# A nanobody against a Pseudomonas DUF1654 protein

The starting design is a 112-residue nanobody (VHH) that sits against a mostly helical patch of its target, a DUF1654 domain-containing protein from Pseudomonas.

Starting design: EVQLVESGGGLVQAGGSLRLSCVASGITVERSSIAWYRQPPGNERDWVATIFRRITLYADSVKGRFTVSRDNAKNTLYLQMNSLEPEDTATYYCWDRSNNIWGQGTLVTVSS

Target: MNHTASIPALPTAYDLLNTRIQRIIHAPAAQQACQACISRLPGEDEGDWAHLLESFDRSNQWLLDPQRDGSIVLRWSSAA

Co-folded model of the target and the binder:
Amino acid sequence: MNHTASIPALPTAYDLLNTRIQRIIHAPAAQQACQACISRLPGEDEGDWAHLLESFDRSNQWLLDPQRDGSIVLRWSSAA
Amino acid sequence: EVQLVESGGGLVQAGGSLRLSCVASGITVERSSIAWYRQPPGNERDWVATIFRRITLYADSVKGRFTVSRDNAKNTLYLQMNSLEPEDTATYYCWDRSNNIWGQGTLVTVSS
């Protein structure tokens, strides 16, 4: 995934995954609730999924709450 | 400079157990995200497991059999592998995603 970064030619599988998750986070209902339930879809790479979750955890802006069915409830607070 | 050194690989019978170590320098494992990958002979590297602060994630093929843990005092990540199967045969690597640094790998061979 980490090829030359200055001018990406095409979105990577990770980029598509990240875009899908960003759409979920920014949906009006999720923004109102300050939470979203996210999960990996069939065909998405397991490593990319783990990398995405790690990036959320590292930023300290989100709380990741793993569920028994394998999904993650991602929670955040309203910015002051 | 960031370095990762894997060890603990070897030959093991199917059903057996093995613990791999990944010793880090130049970073702290407590504050880093380090993943385990493996490369079966003649194949691409596959993700195995990642540990970050509160969450450990595992590939479906290893869930319930493999456990990742951390020893912050030794700056070391462990991969405990139980109920090993011949398809677990691979060179196992740890990877620091932030710096894109791989270890040299440690070979695990599981015989039937």

All structures and outcomes here are computed by a structural model, so they are plausible predictions that no measurement has confirmed. Residues are numbered sequentially along each chain, without an antibody numbering scheme.

Binder W47 lies against target E46, G47 and A50, and binder D60 forms a salt bridge with target R40. In CDR2, F52, I55 and L57 cover a surface that includes target A50, L53, L64 and P66, while binder R53 and R54 pair with target D57. S33 in CDR1 and R97 in CDR3 both reach target E54.

Each candidate is made from, and compared with, the best design so far, called the working design.

## The face of the target helix

The first candidate carries L57->Y, which is predicted to weaken binding greatly. This CDR2 leucine rests on target A50 and L53, and with tyrosine the model cannot place the binder reliably. A rigid ring with a polar tip may fit poorly on this small hydrophobic patch.

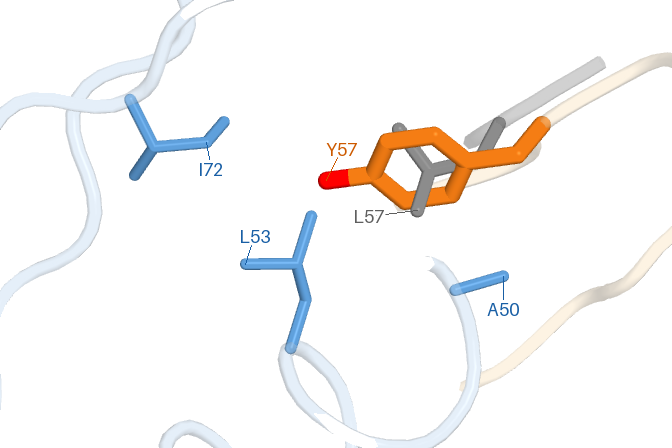
Binder L57->Y beside target A50, L53 and I72, with the old side chain gray, the new one orange and target residues blue. The close-ups each come from a single predicted structure, whose polar contacts are dashed; a bond that most other predictions lack is treated as absent in the text.

With R97->F in CDR3, the nanobody is less likely to bind, by the model. Arginine lies against target H51 and forms a salt bridge with target E54. Phenylalanine offers that carboxylate no polar partner, which may be why its complex is uncertain.

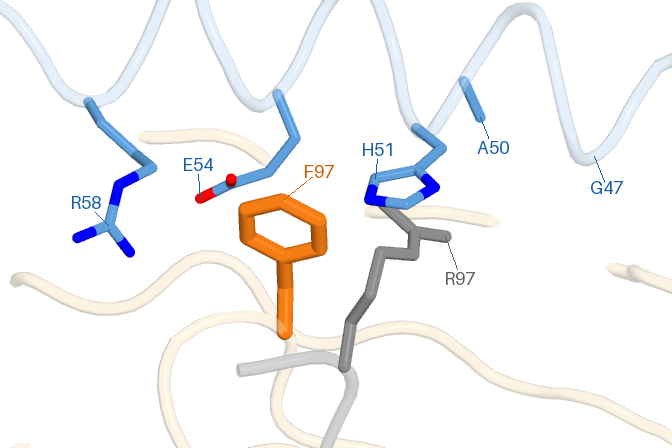
Binder R97->F with target H51, E54 and R58.

Together, S33->L and S98->I are predicted to weaken binding sharply. Binder S33 hydrogen-bonds to target E54, while S98 only grazes target R58. The candidate has no dependable binding geometry. Replacing a hydroxyl with hydrocarbon beside an acid is a plausible cause, but the two effects cannot be separated.

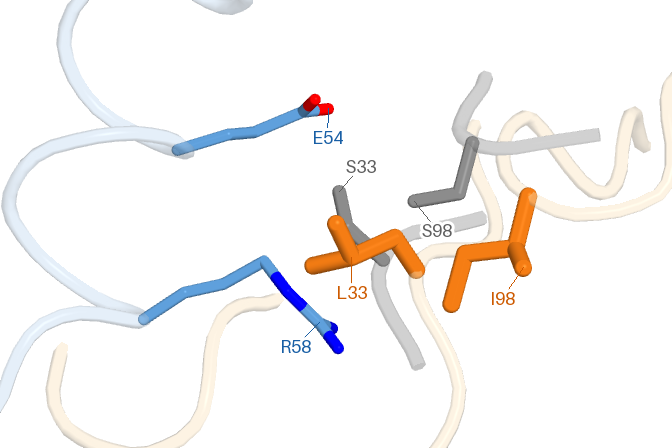
Binder S33->L and S98->I with target E54 and R58.

The CDR2 substitution F52->W makes binding much less likely, by the model. Phenylalanine sits against target L53, E54 and D57, in the middle of the site. Tryptophan yields no clear placement, suggesting that there is too little room for its double ring.

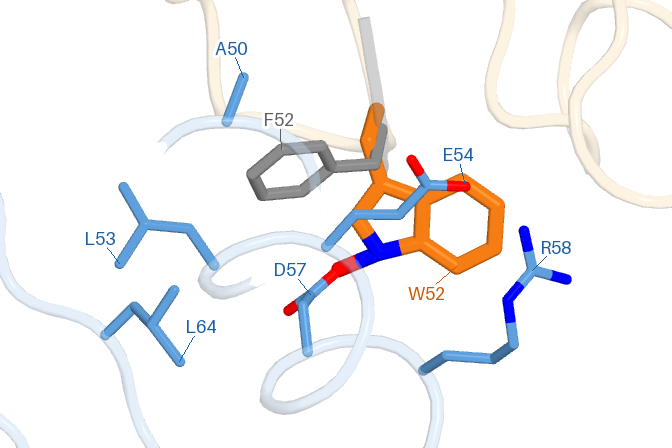
Binder F52->W among target L53, E54 and D57.

L57->E is predicted to weaken binding greatly. The leucine that covers target A50 and L53 gives way to a carboxylate, and the model finds no convincing complex. Burying a charge against nonpolar side chains is probably costly, and nearby target E46 could add repulsion.

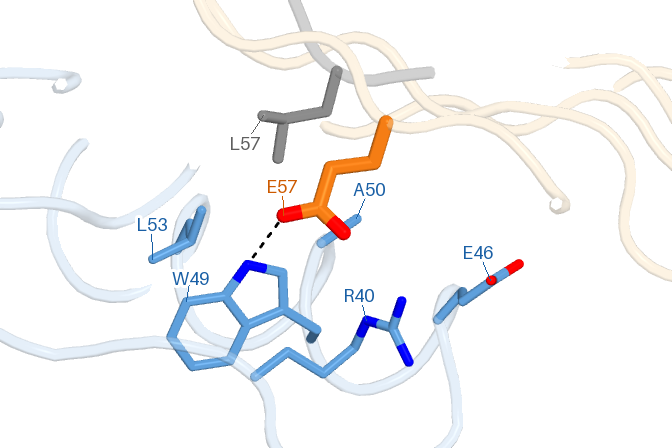
Binder L57->E near target E46, A50 and L53.

## The polar contacts along the helix

R53->S in CDR2 leaves predicted binding about the same, and is not carried forward. Arginine makes a salt bridge with target D57 and hydrogen-bonds to its backbone and to target N60, whereas serine only brushes D57. The arginine's bonds seem to add little, perhaps because water competes for the same partners.

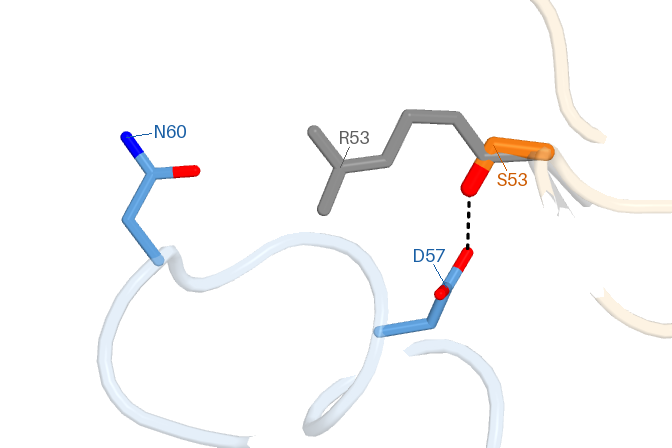
Binder R53->S with target D57 and N60.

The candidate with R97->L is less likely to bind, by the model. Leucine cannot reproduce arginine's salt bridge to target E54, and the binder's position becomes uncertain. As with phenylalanine, a purely nonpolar side chain appears ill suited to the surface around target H51 and E54.

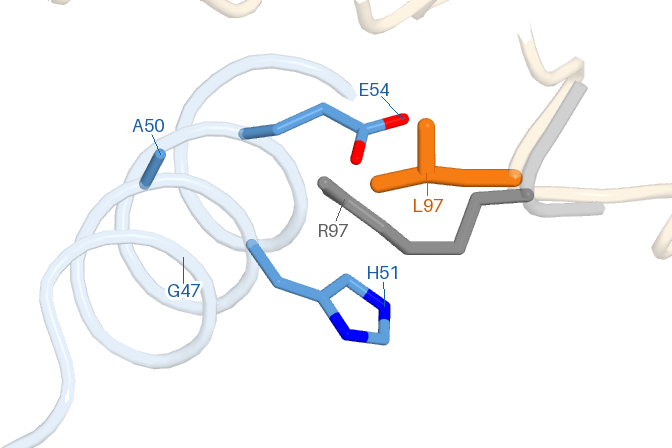
Binder R97->L, laid onto the earlier design's pose, with target A50, H51 and E54.

Combining S33->I with R54->L is predicted to weaken binding severely. The pair removes the hydroxyl that bonds to target E54 and the charge that pairs with target D57, and no reliable arrangement emerges. Both acids would face hydrocarbon, though either substitution could account for the loss.

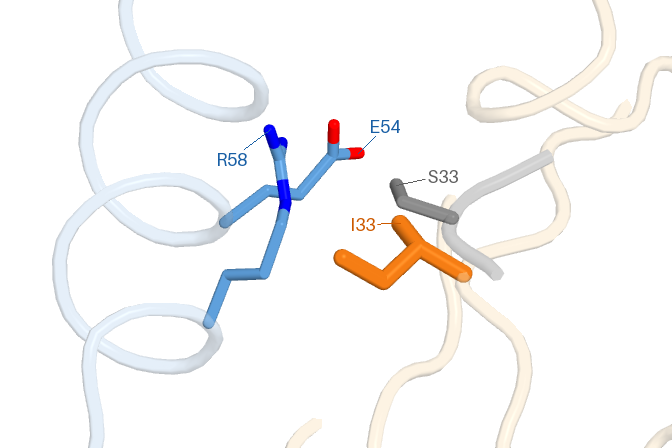
Binder S33->I with target E54 and R58.

On its own, S33->Y makes the nanobody far less likely to bind, by the model. Serine hydrogen-bonds to target E54 at short range. Tyrosine carries its hydroxyl much farther out, on a bulky ring, and gives no trustworthy complex. Small size probably matters at this position.

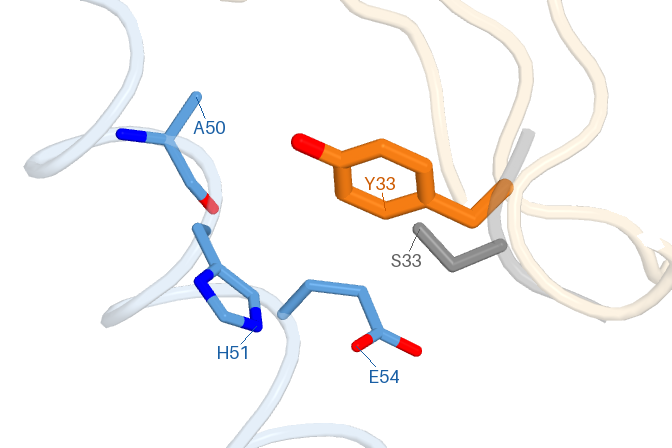
Binder S33->Y beside target A50, H51 and E54.

## The edge beside target E46

A59->L is predicted to weaken binding by a wide margin. This binder alanine makes only glancing contact with target E46, yet with leucine the model cannot settle on a placement. A light contact need not mean that there is space to fill.

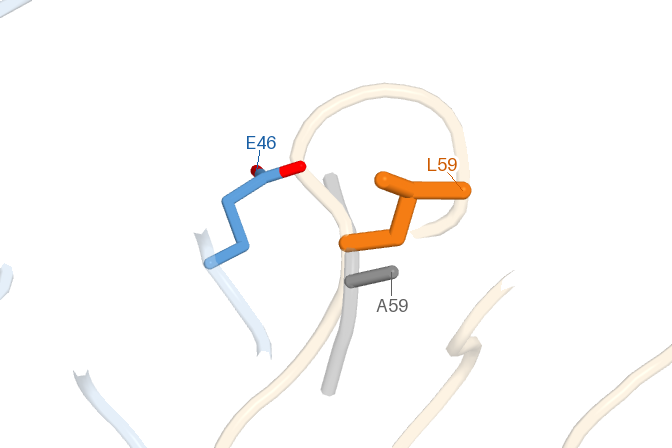
Binder A59->L next to target E46.

With A59->I, binding is also much less likely, by the model. Isoleucine, like leucine, leaves the complex poorly defined. Alanine's faint contact with target E46 does not explain so large an effect, but the two results suggest little tolerance for hydrophobic bulk. The working design is still the starting sequence.

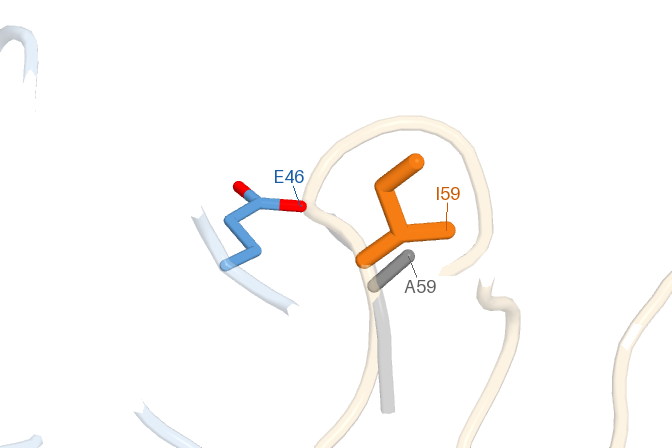
Binder A59->I next to target E46.

## CDR2 and its neighbours

The pair F52->M and S98->L is predicted to strengthen binding, and both substitutions enter the working design. Methionine keeps phenylalanine's contacts with target L53, E54 and D57 and also reaches target A50, perhaps because a flexible chain follows the helix more closely. Binder L98, like the serine before it, only skims target R58. Nearby, binder R53 exchanges its salt bridge with target D57 for a hydrogen bond from its own backbone. The contacts change around position 52, but neither substitution is tested alone, so the gain belongs to the pair.

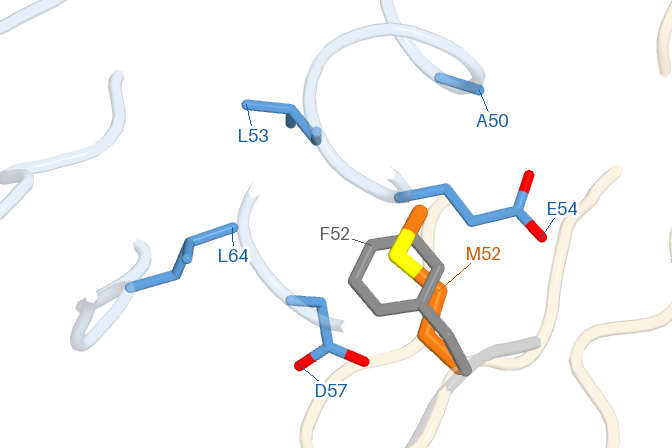
Binder F52->M among target A50, L53, E54 and D57.

In this new background, R53->G makes binding far less likely, by the model. Binder R53 hydrogen-bonds to target D57 and N60, and with glycine no firm placement remains. Since serine is tolerated in the starting design, losing arginine's side-chain bonds is an unlikely full explanation. Glycine's flexibility may instead loosen the backbone that meets target D57.

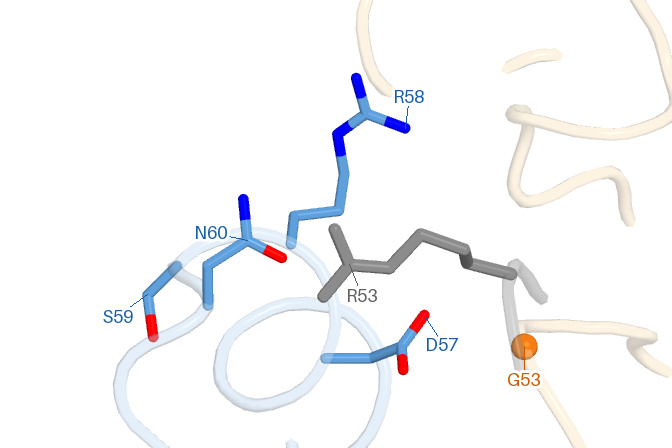
Binder R53->G with target D57, R58, S59 and N60.

A candidate with T50->F and R97->V is predicted to bind much more weakly. Binder T50 scarcely meets target A50, and a phenyl ring could crowd that spot, while valine gives up arginine's salt bridge to target E54. The modelled complex is too uncertain to show which matters more.

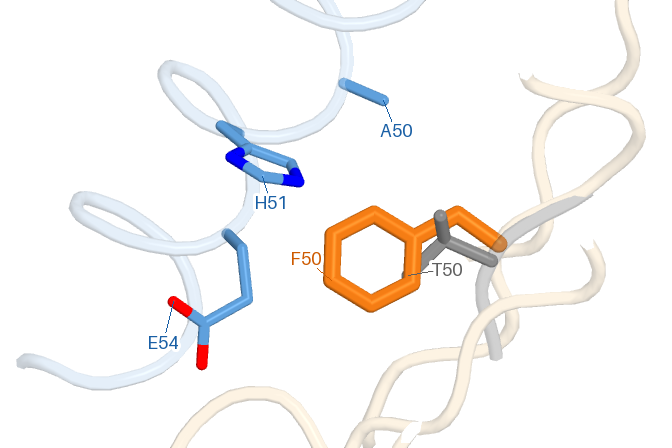
Binder T50->F facing target A50, H51 and E54.

L57->G with L98->I is predicted to weaken binding. Glycine makes no lasting contact where leucine covers target A50 and L53, while position 98 stays at the fringe of target R58. Lost hydrophobic packing is the likelier cause, although the pair does not isolate it.

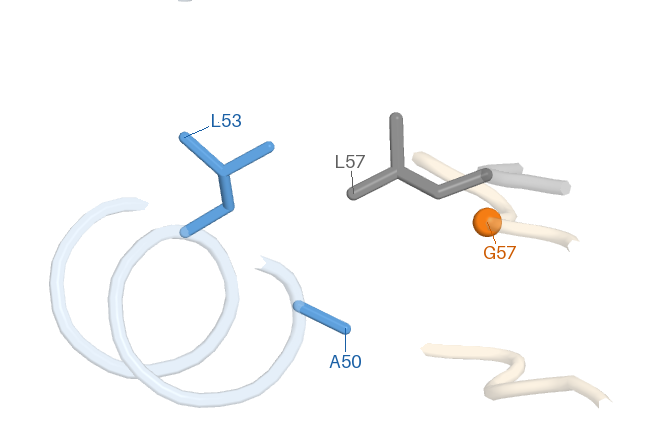
Binder L57->G with target A50 and L53.

R54->S makes the nanobody more likely to bind, by the model, and is carried forward. By this stage binder R54 holds target D57 through a backbone hydrogen bond, without its original salt bridge. Serine keeps that bond and adds one from its side chain. A short hydroxyl seems better placed than a long, mobile arginine to meet an aspartate so close to the loop.

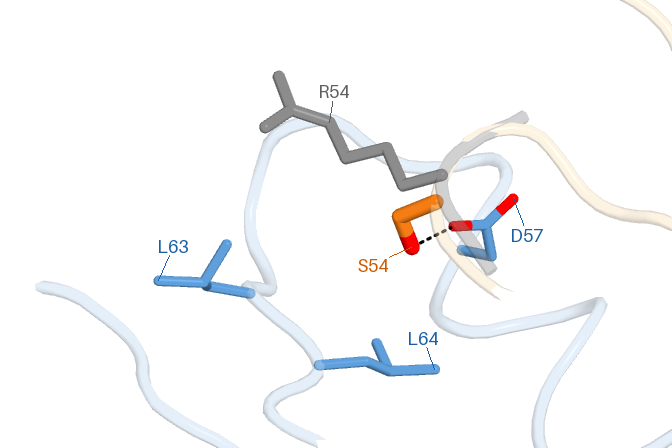
Binder R54->S near target D57, L63 and L64.

## The loops over target H51, E54 and D57

R97->Y is predicted to strengthen binding greatly, and joins the working design. Tyrosine gives up the salt bridge and lies against both target H51 and E54. Other contacts disappear too: binder Y37 no longer hydrogen-bonds to target H51, binder W95 leaves that histidine, and binder M52 leaves target A50. The contacts alone therefore do not explain the gain. A broad ring with a polar tip may suit this surface, providing packing while remaining compatible with charged groups and water.

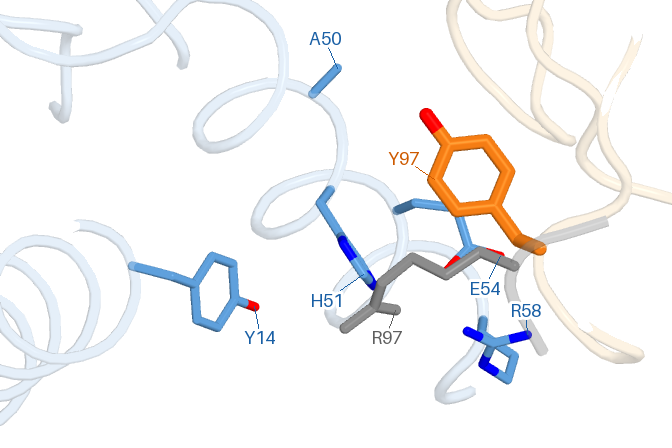
Binder R97->Y with target A50, H51, E54 and R58.

With R53->H, predicted binding is essentially unchanged, so the working design keeps arginine. Histidine preserves the bond from the binder's backbone to target D57 but loses the side-chain bonds to target D57 and N60. Taken with serine and glycine, this suggests that backbone shape matters more here than the end of the side chain.

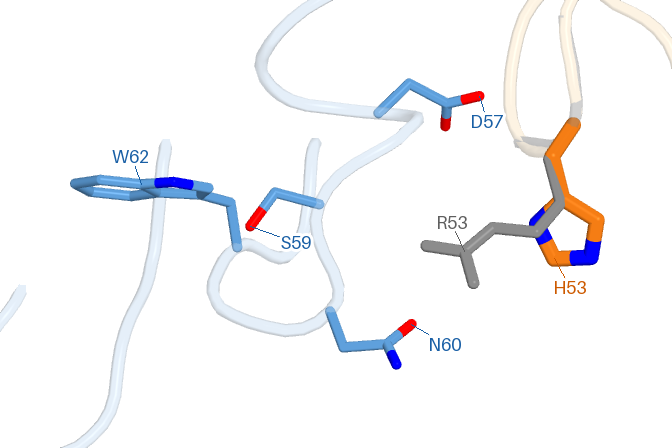
Binder R53->H with target D57, S59, N60 and W62.

Y97->F makes binding far less likely, by the model, and tyrosine stays. Phenylalanine still rests on target H51 and E54, and binder M52 regains its contact with target A50. The substitution removes only the hydroxyl, which isolates that group's importance, although no hydrogen bond from it to the target is evident. Its polarity may be what counts, consistent with arginine outperforming phenylalanine and leucine in the starting design.

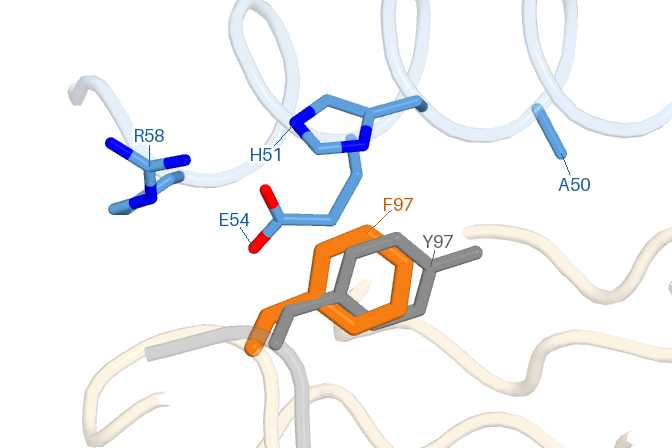
Binder Y97->F with target A50, H51, E54 and R58.

## The whole interface

The best design overall carries F52->M, R54->S, R97->Y and S98->L. By the model, it is far more likely to bind than the starting design, and its interface is predicted with confidence.

Final design: EVQLVESGGGLVQAGGSLRLSCVASGITVERSSIAWYRQPPGNERDWVATIMRSITLYADSVKGRFTVSRDNAKNTLYLQMNSLEPEDTATYYCWDYLNNIWGQGTLVTVSS

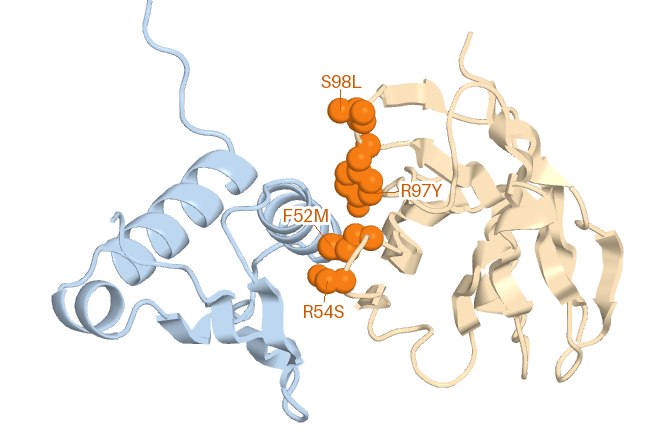
The final complex, with the target pale blue, the binder pale orange and side chains that differ from the start as orange spheres.

The predictions favor a binder that covers the target's nonpolar patches with well-fitted hydrophobic side chains. Binder W47 lies over target G47 and A50, binder L57 over target A50 and L53, and binder I55 over target L64 and P66. Methionine suits binder position 52, at least alongside L98. Binder W47 and I55 are never varied, nor is D60, which pairs with target R40, so their roles rest on modelled contacts alone.

Around the target's acids, the predictions favor polar partners, which need not be charged: serine at binder position 33 for target E54, serine at 54 for target D57 and, above all, tyrosine at 97 against target H51 and E54. Binder position 53 accepts arginine, serine or histidine.

The binder changes they disfavor are added bulk at 33 and 59, tryptophan at 52, glycine at 53, tyrosine or glutamate in place of L57, and a purely nonpolar side chain at 97.